Target, an acyl-CoA thioesterase from Pseudomonadota: MTGRVFTLDVPIRFQHVDAAGIVFYPRYVEMINLVIEEWFREALGCGYHELHFIRRLGIPTAHIDISFRAPTRLEETIRFHLSVLELRTRAFVLKHRVTCGDDVRLGAMHRLVCASLDDLAPVPIPAKIRESMIAYLEPGVAPVGG

Starting design, a 68-residue minibinder: GKREYSLTIRPGDPSMRLRFPAESPDEAKRFMRDVVDAFKLLQNGPAAFDLYDEDGNLIASAIVRRRR

Modelled complex:
């Protein structure tokens, strides 16, 4: 079954905002990284300790395209939404959306590569992890073999 | 209204594109300076920054060099 969306609520506090009380862009990048880490641990059955230190694998970002739609302010709680737009043998593309209530605050397309930490070369996504990602493919998208 | 600006950040790996609304080219350039300053502060390594307006015209550029 496909079409699942992974969500995480993040309360915005002083550490996230600039002097005007608006979320500073690197904090969004840090929060996106946290959401992916939580997705791996909670949904894919492979937390980052196992991934990095036991399996010696990483998922470095190859490219990220972030669209800022509206500012987020101190004391708001925002919801991250994560789904899979593309799933290849060694790489995948995530869609991120960030909402506050009905308002869209940010969208992103995020390409990641599964890599060996021993030499930073791309390697196949482990089969059980890749299979778990399939549930998060957007409807009408099939994994690309090869 | 607001126009959409595009800031590309081109380290060798990873690359980034940030798209954001701004009321004017000056406001967009301020956003770019904040991003550049964040890169310098966070020591993210060398990067080239190019700011484009909605029509695709390059309106500003900057380079941050790697600290040793």
């Amino acid at each position: 079954m496909t079409g699942r969306v992974f969500t995480l609520d993040v309360p915005i506090r002083f550490q996230h905002v600039d002097a005007a009380g608006i979320v500073f862009y690197p904090r969004y990048v840090e929060m996106i990284n946290l959401v992916i880490e939580e997705w791996f641990r909670e949904a894919l059955g492979c937390g980052y300790h196992e991934l990095h230190f036991i399996r010696r694998l990483g998922i470095p970002t190859a490219h990220i395209d972030i669209s800022f739609r509206a500012p987020t302010r101190l004391e708001e709680t925002i919801r991250f939404h994560l789904s899979v737009l593309e799933l290849r043998t060694r790489a995948f593309v995530l869609k991120h959306r960030v909402t506050c209530g009905d308002d869209v605050r940010l969208g992103a397309m995020h390409r990641l590569v599964c890599a060996s930490l021993d030499d930073l070369a791309p390697v196949p996504i482990p089969a059980k992890i890749r299979e778990s990602m399939i549930a998060y493919l957007e409807p009408g998208v099939a994994p690309v073999g090869g | 209204g607001k126009r959409e600006y595009s800031l590309t950040i081109r380290p060798g790996d990873p690359s980034m594109r940030l798209r954001f609304p701004a009321e004017s080219p000056d406001e967009a350039k301020r956003f770019m300076r904040d991003v550049v300053d964040a890169f310098k502060l966070l020591q993210n390594g060398p990067a080239a920054f190019d700011l484009y307006d909605e029509d695709g015209n390059l309106i500003a550029s900057a380079i941050v060099r790697r600290r040793r």

The site combines an exposed target strand, A62 to F68, with a neighboring patch where the target's F24 leads into a helix at Y25 and P26. The binder lays its second strand alongside the target strand and rests its first helix on the patch. All structures and binding effects here are inferred by computation, not observed. Each variant mutates the binder and is compared with the incumbent, the best design so far.

## Variant 1

Binder P14 lies in a loop against target T61 and A62, while strand residue L18 contacts target Y25, I66 and F68. What does P14E/L18Y do?

The predicted effect is strongly negative, and the model cannot place the binder reliably. Tyrosine may be too bulky and polar for the leucine's hydrophobic niche, though the new charge in the loop could also be responsible.

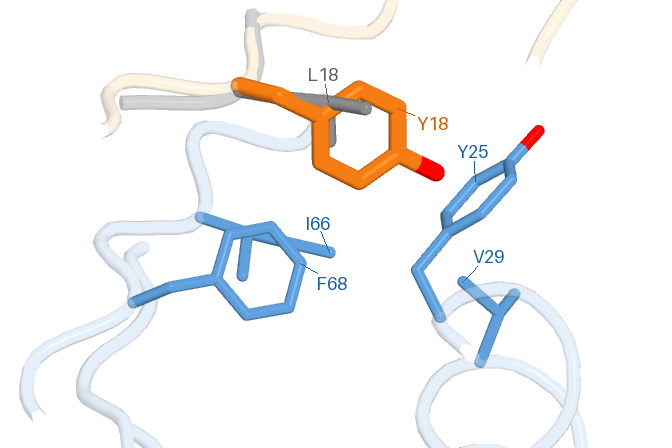
L18Y with target Y25, V29, I66 and F68; close-ups show the old side chain in gray, the new one in orange and target residues in blue. The close-ups each come from a single predicted structure, whose polar contacts are dashed; the text follows the consensus of the predictions, so the two can differ.

## Variant 2

Binder R19 forms backbone hydrogen bonds with target I66 and F68, touches S67 and makes a salt bridge with D65. Helix residue F31 leans on target F68. How does R19P/F31L fare?

Its predicted effect is large and negative, with no dependable binding mode. Proline lacks the amide hydrogen used in strand pairing and cannot form a salt bridge, making it the likelier cause.

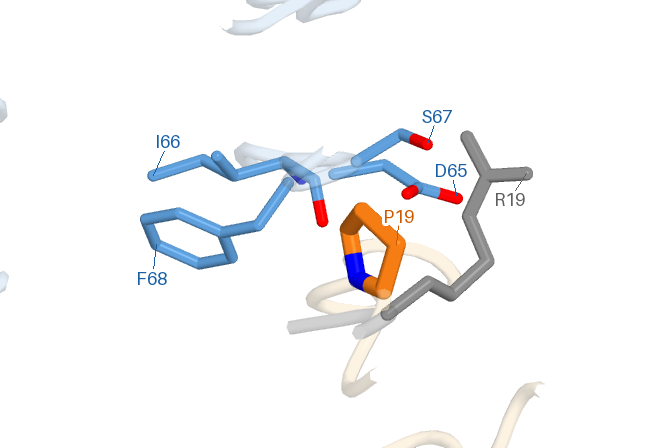
R19P, overlaid on the incumbent's pose, with target D65, I66, S67 and F68.

## Variant 3

On the binder's strand, M16 rests on target I64. R17 pairs its backbone with target I64 and I66, and its side chain lies against D65 in a salt bridge. What follows from M16I/R17Y?

A negative effect is predicted, and the binder's position becomes uncertain. Tyrosine removes the charge facing target D65, while branched isoleucine may fit less easily than flexible methionine.

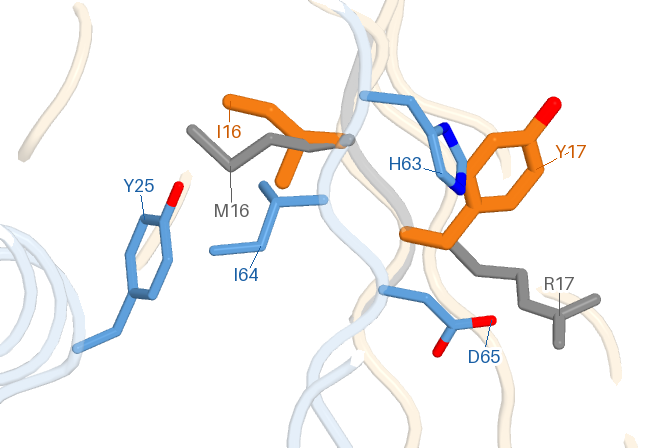
M16I/R17Y with target Y25, H63, I64 and D65.

## Variant 4

R17P/L42F changes the same arginine and a helix leucine that touches target P26. What is the result?

The predicted effect is heavily negative, and no trustworthy complex emerges. Proline probably interrupts the backbone pairing with target I64 and I66, besides removing the salt bridge. The phenylalanine's share cannot be separated out.

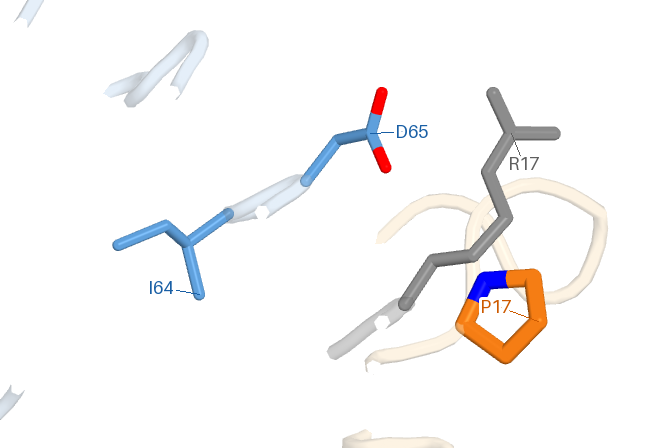
R17P with target I64 and D65.

## Variant 5

Binder E4, on the first strand, only grazes target S67, whereas R17 holds the target's backbone and D65. How does E4Q/R17Y compare?

Here the predicted effect is negative. Q4 has no lasting target contact. Y17 keeps the backbone pairing and still touches target D65, but without a salt bridge, which plausibly explains the decline. Elsewhere, binder M16 gains contact with target Y25, and binder S15 loses a backbone hydrogen bond to target H63.

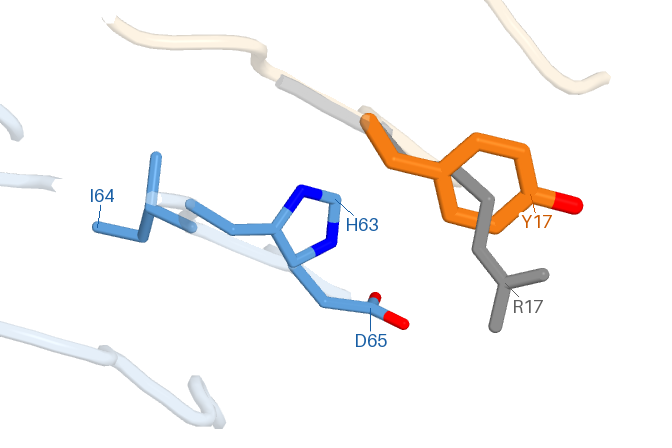
R17Y with target H63, I64 and D65.

## Variant 6

Binder D13 sits in a loop just brushing target T61, and helix residue V35 meets target Y25. What comes of D13K/V35L?

The pair has a negative predicted effect. K13 makes no persistent contact, and L35 still meets target Y25. So little changes that the contacts do not explain the result.

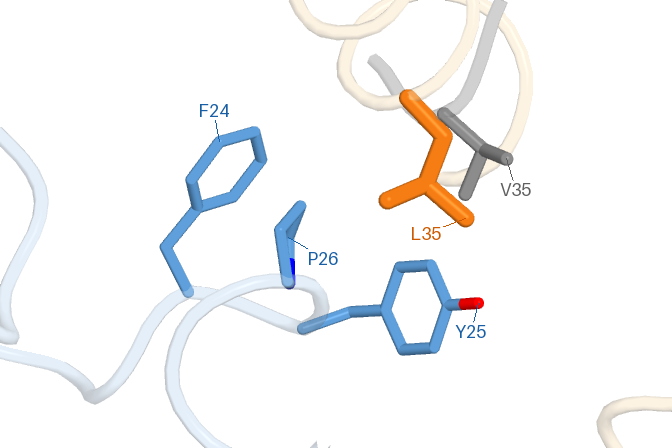
V35L with target F24, Y25 and P26.

## Variant 7

R17Q/F20L alters an arginine bridging to target D65 and a strand phenylalanine resting on target F68. Which way does the prediction move?

It moves in the negative direction. Q17 preserves the backbone pairing and contact with target D65, but is uncharged, and L20 hardly reaches target F68. Losing the salt bridge, the aromatic packing or both could account for this.

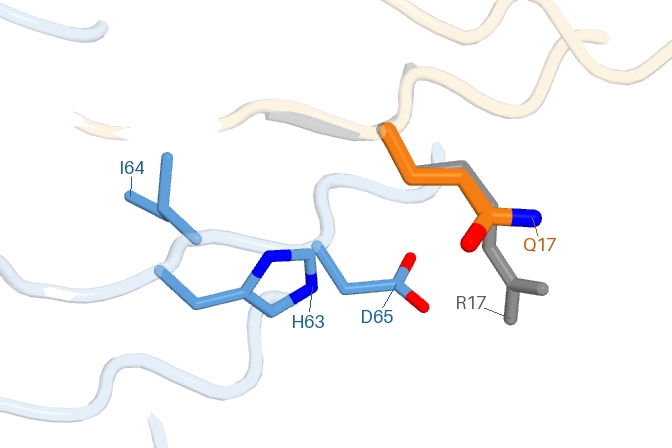
R17Q with target H63, I64 and D65.

## Variant 8

Binder R19 pairs with the target strand and bridges to D65. Nearby, binder P21 lightly touches target F68 and R69. What does R19Q/P21E bring?

The predicted effect is negative. Q19 retains the backbone bonds and adds a hydrogen bond to target S67, but the salt bridge disappears. E21 forms no stable contact, even with positively charged target R69. A neutral hydrogen bond seems a poor exchange for the charge pair, although P21E may contribute.

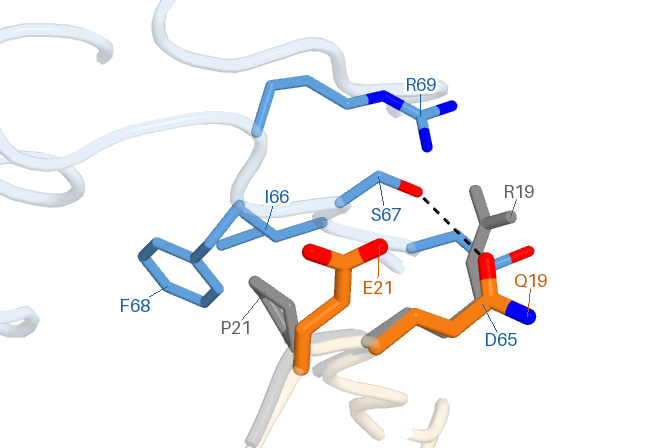
R19Q/P21E with target D65, I66, S67, F68 and R69.

## Variant 9

Binder I9, on the first strand, skims target Y25, and M16 lies against target I64. What happens with I9T/M16R?

A large negative effect is predicted, with no reliable placement of the binder. Both mutations make hydrophobic positions more polar. Arginine's charge is probably costly beside target I64, and threonine might also loosen the binder's own packing.

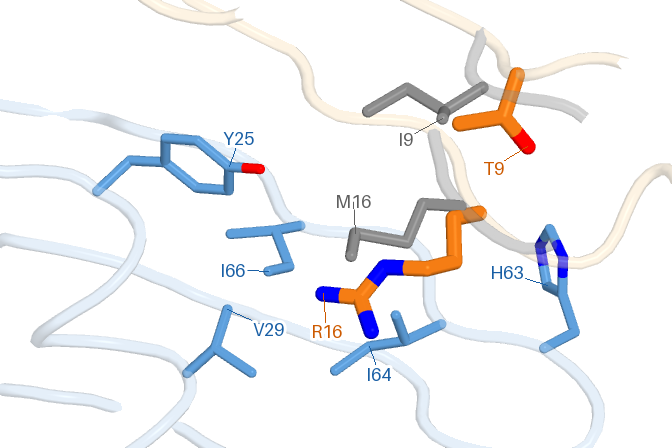
I9T/M16R, overlaid on the incumbent's pose, with target Y25, V29, H63, I64 and I66.

## Variant 10

R19Y/F31M replaces an arginine paired with target D65 and a helix phenylalanine touching target F68. How does it rank?

The predicted effect is sharply negative, and the complex is no longer modelled with confidence. Tyrosine can keep a strand's backbone bonds but offers no positive charge. That loss may be compounded by the ring's bulk or by the methionine.

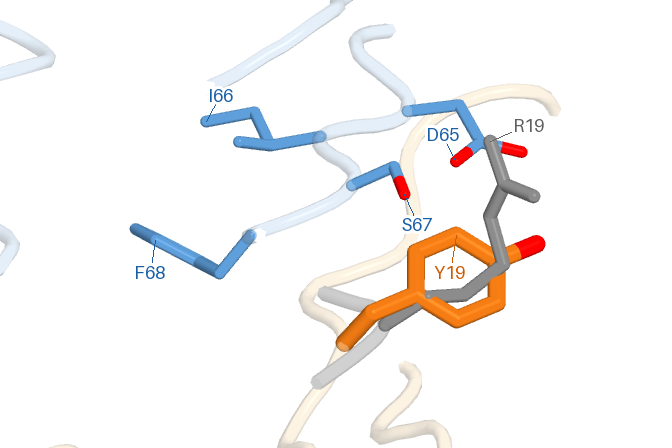
R19Y, overlaid on the incumbent's pose, with target D65, I66, S67 and F68.

## Variant 11

Binder P21 is at the fringe of target F68 and R69, while F31 sits against F68. What is expected of P21S/F31V?

The expected effect is negative. Neither new residue keeps a consistent target contact, and binder S15 loses its backbone hydrogen bond to target H63. The likely cost is that packing around target F68 is given up with nothing in return.

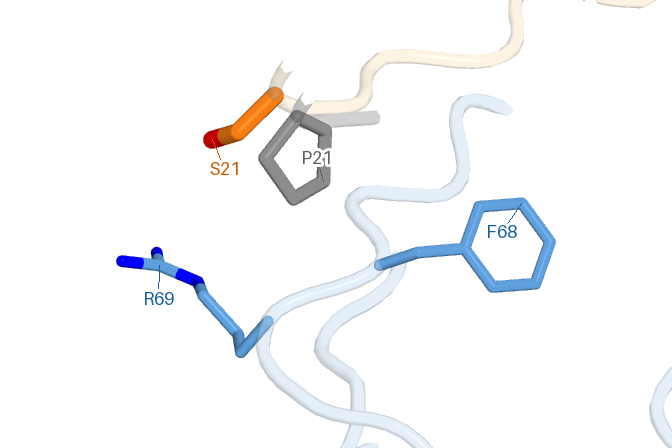
P21S with target F68 and R69.

## Variant 12

Binder R17 and R19 both pair with the target's backbone and form salt bridges with D65. Where does R17Y/R19Q leave the design?

The predicted effect is strongly negative, with no credible bound arrangement. Each mutation allowed a modelled complex with a different partner mutation, in variants 5 and 8. This suggests that one arginine can partly cover for the other, while losing both leaves target D65 without a counter-charge.

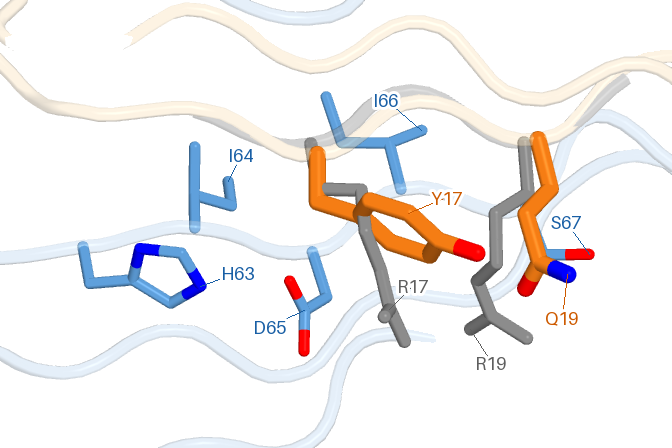
R17Y/R19Q with target H63, I64, D65, I66 and S67.

## Variant 13

On the binder's helix, A38 touches target F24 and L42 touches target P26. What does A38G/L42I change?

This variant's predicted effect is negative. Both contacts become marginal, and binder S15 loses its backbone pairing with target A62. Glycine removes a methyl group and tends to destabilize helices, so the helix may sit less firmly on the patch.

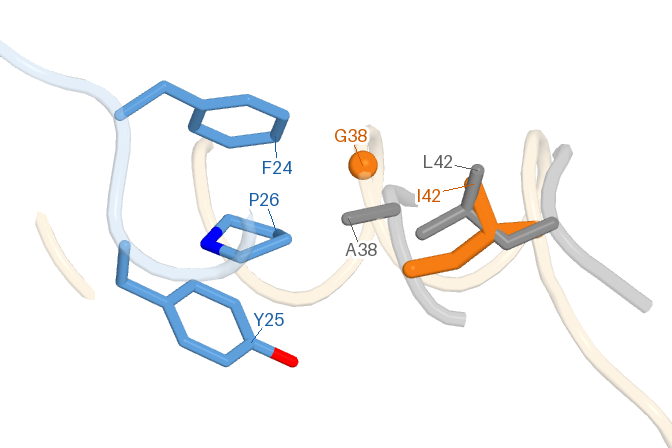
A38G/L42I with target F24, Y25 and P26.

## Variant 14

D13E/A38Y changes the loop aspartate near target T61 and the helix alanine against target F24. How does this pair fare?

The predicted effect is positive, and the variant becomes the incumbent, carrying both mutations forward. Y38 packs against target F24 and P26 and hydrogen-bonds to R27, while E13 has no regular target contact. Binder F31 and L42 lose their packing on target F68 and P26, respectively. Tyrosine's broad ring and polar tip probably outweigh those losses, though A38Y is not tested alone.

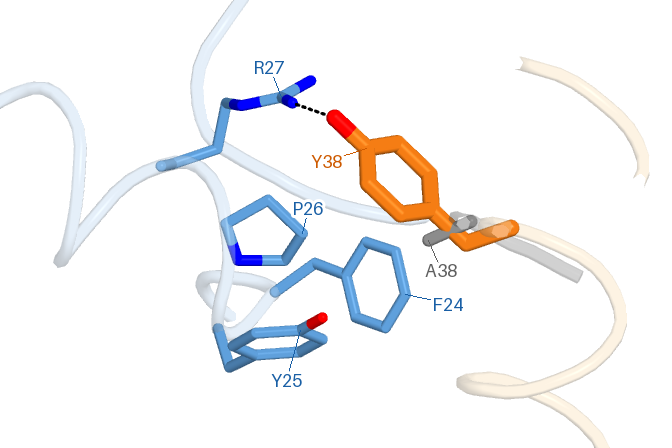
A38Y with target F24, Y25, P26 and R27.

## Variant 15

In the incumbent, P14 rests on target T61, and F31 now only brushes target F68. What does P14S/F31Q do?

A positive effect is predicted, so both mutations join the incumbent. S14 only skims target T61 and A62, while Q31 hydrogen-bonds to target Y25. Binder M16 gains packing on target V29, F20 gains it on target Y25, and Y38 adds a hydrogen bond to target E30. Binder L18 and V35 lose their packing on target Y25, and S15 loses its backbone bond to target H63.

The interface appears to resettle around the target's tyrosine. Glutamine can engage it through a polar group that leucine, methionine and valine lack, but a more flexible loop may also help.

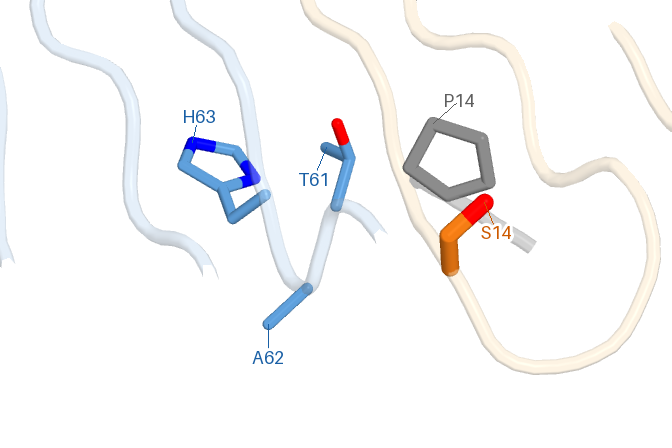
P14S with target T61, A62 and H63.

## Variant 16

Binder P21 now grazes target Y25 and F68, and V35 sits on target P26. What results from P21W/V35D?

The predicted effect is negative. W21 scarcely touches target F68, while D35 and L18 pack against target Y25. Binder M16 loses target V29, and both F20's packing and Q31's hydrogen bond to target Y25 disappear. A charge beside this largely nonpolar patch may disturb the arrangement, though tryptophan's bulk could too.

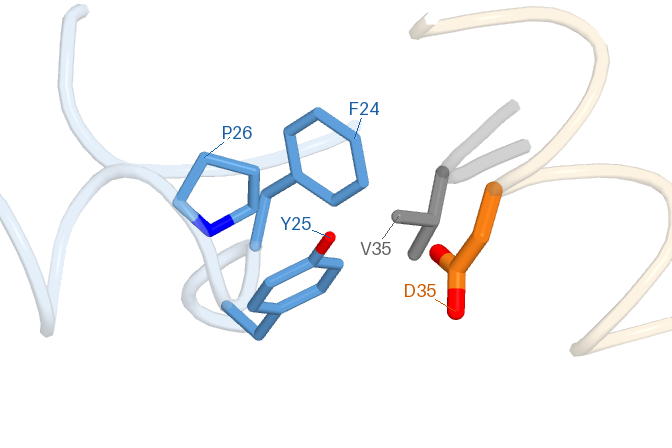
V35D with target F24, Y25 and P26.

## Variant 17

P21D/V35I revisits the proline near target Y25 and F68 and the valine on target P26. How does it compare?

The predicted effect is essentially neutral, and the incumbent stays. D21 has no sustained target contact, while I35 touches both target F24 and P26. Isoleucine preserves valine's branched, hydrophobic character, which probably suits the patch, though small opposing effects could be cancelling.

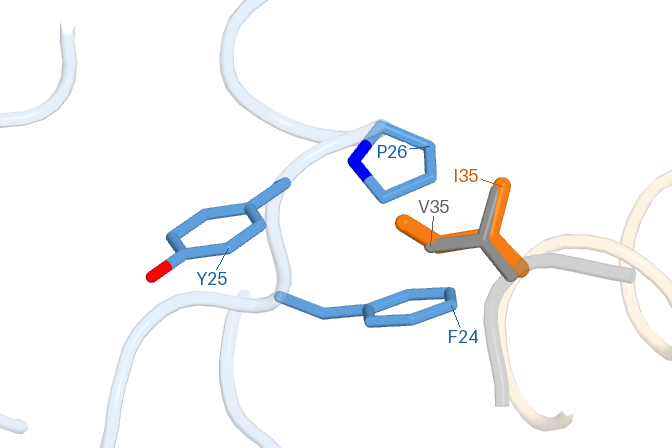
V35I with target F24, Y25 and P26.

## What the target wants

The best design overall is variant 15, carrying D13E/P14S/F31Q/A38Y: GKREYSLTIRPGESSMRLRFPAESPDEAKRQMRDVVDYFKLLQNGPAAFDLYDEDGNLIASAIVRRRR

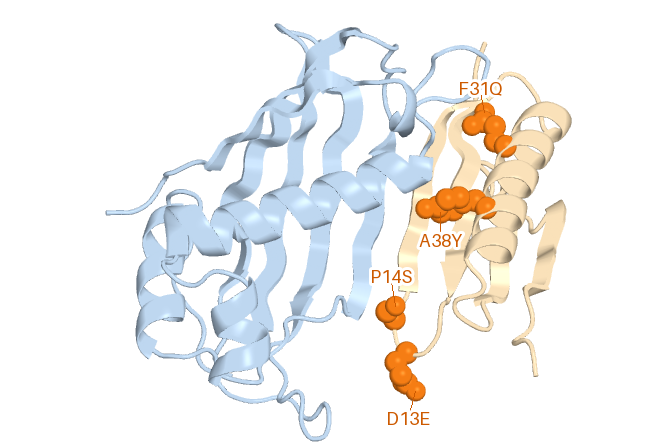
The final complex, with the target in pale blue, the binder in pale orange and side chains that differ from the start as orange spheres.

This design is predicted to be far better than the start, with a confidently modelled interface. Since mutations come in pairs, preferences at single positions remain inferences.

The predictions favor an unbroken binder strand, with S15, R17 and R19 pairing with the target's backbone from A62 to F68, and S15 also hydrogen-bonding to target H63. They favor arginine at both 17 and 19, facing target D65. The alternating positions suit hydrophobic side chains: M16 against target V29 and I64, L18 against target I66 and F68, and F20 against target Y25 and F68.

On the binder's helix, they favor glutamine at 31 to hydrogen-bond with target Y25, and valine or isoleucine at 35 over target P26. At 38 they favor tyrosine, which covers target F24 and P26 while reaching R27 and E30.

The predictions argue against proline or other uncharged replacements at binder positions 17 and 19, charge at 16 or 35, and glycine at 38.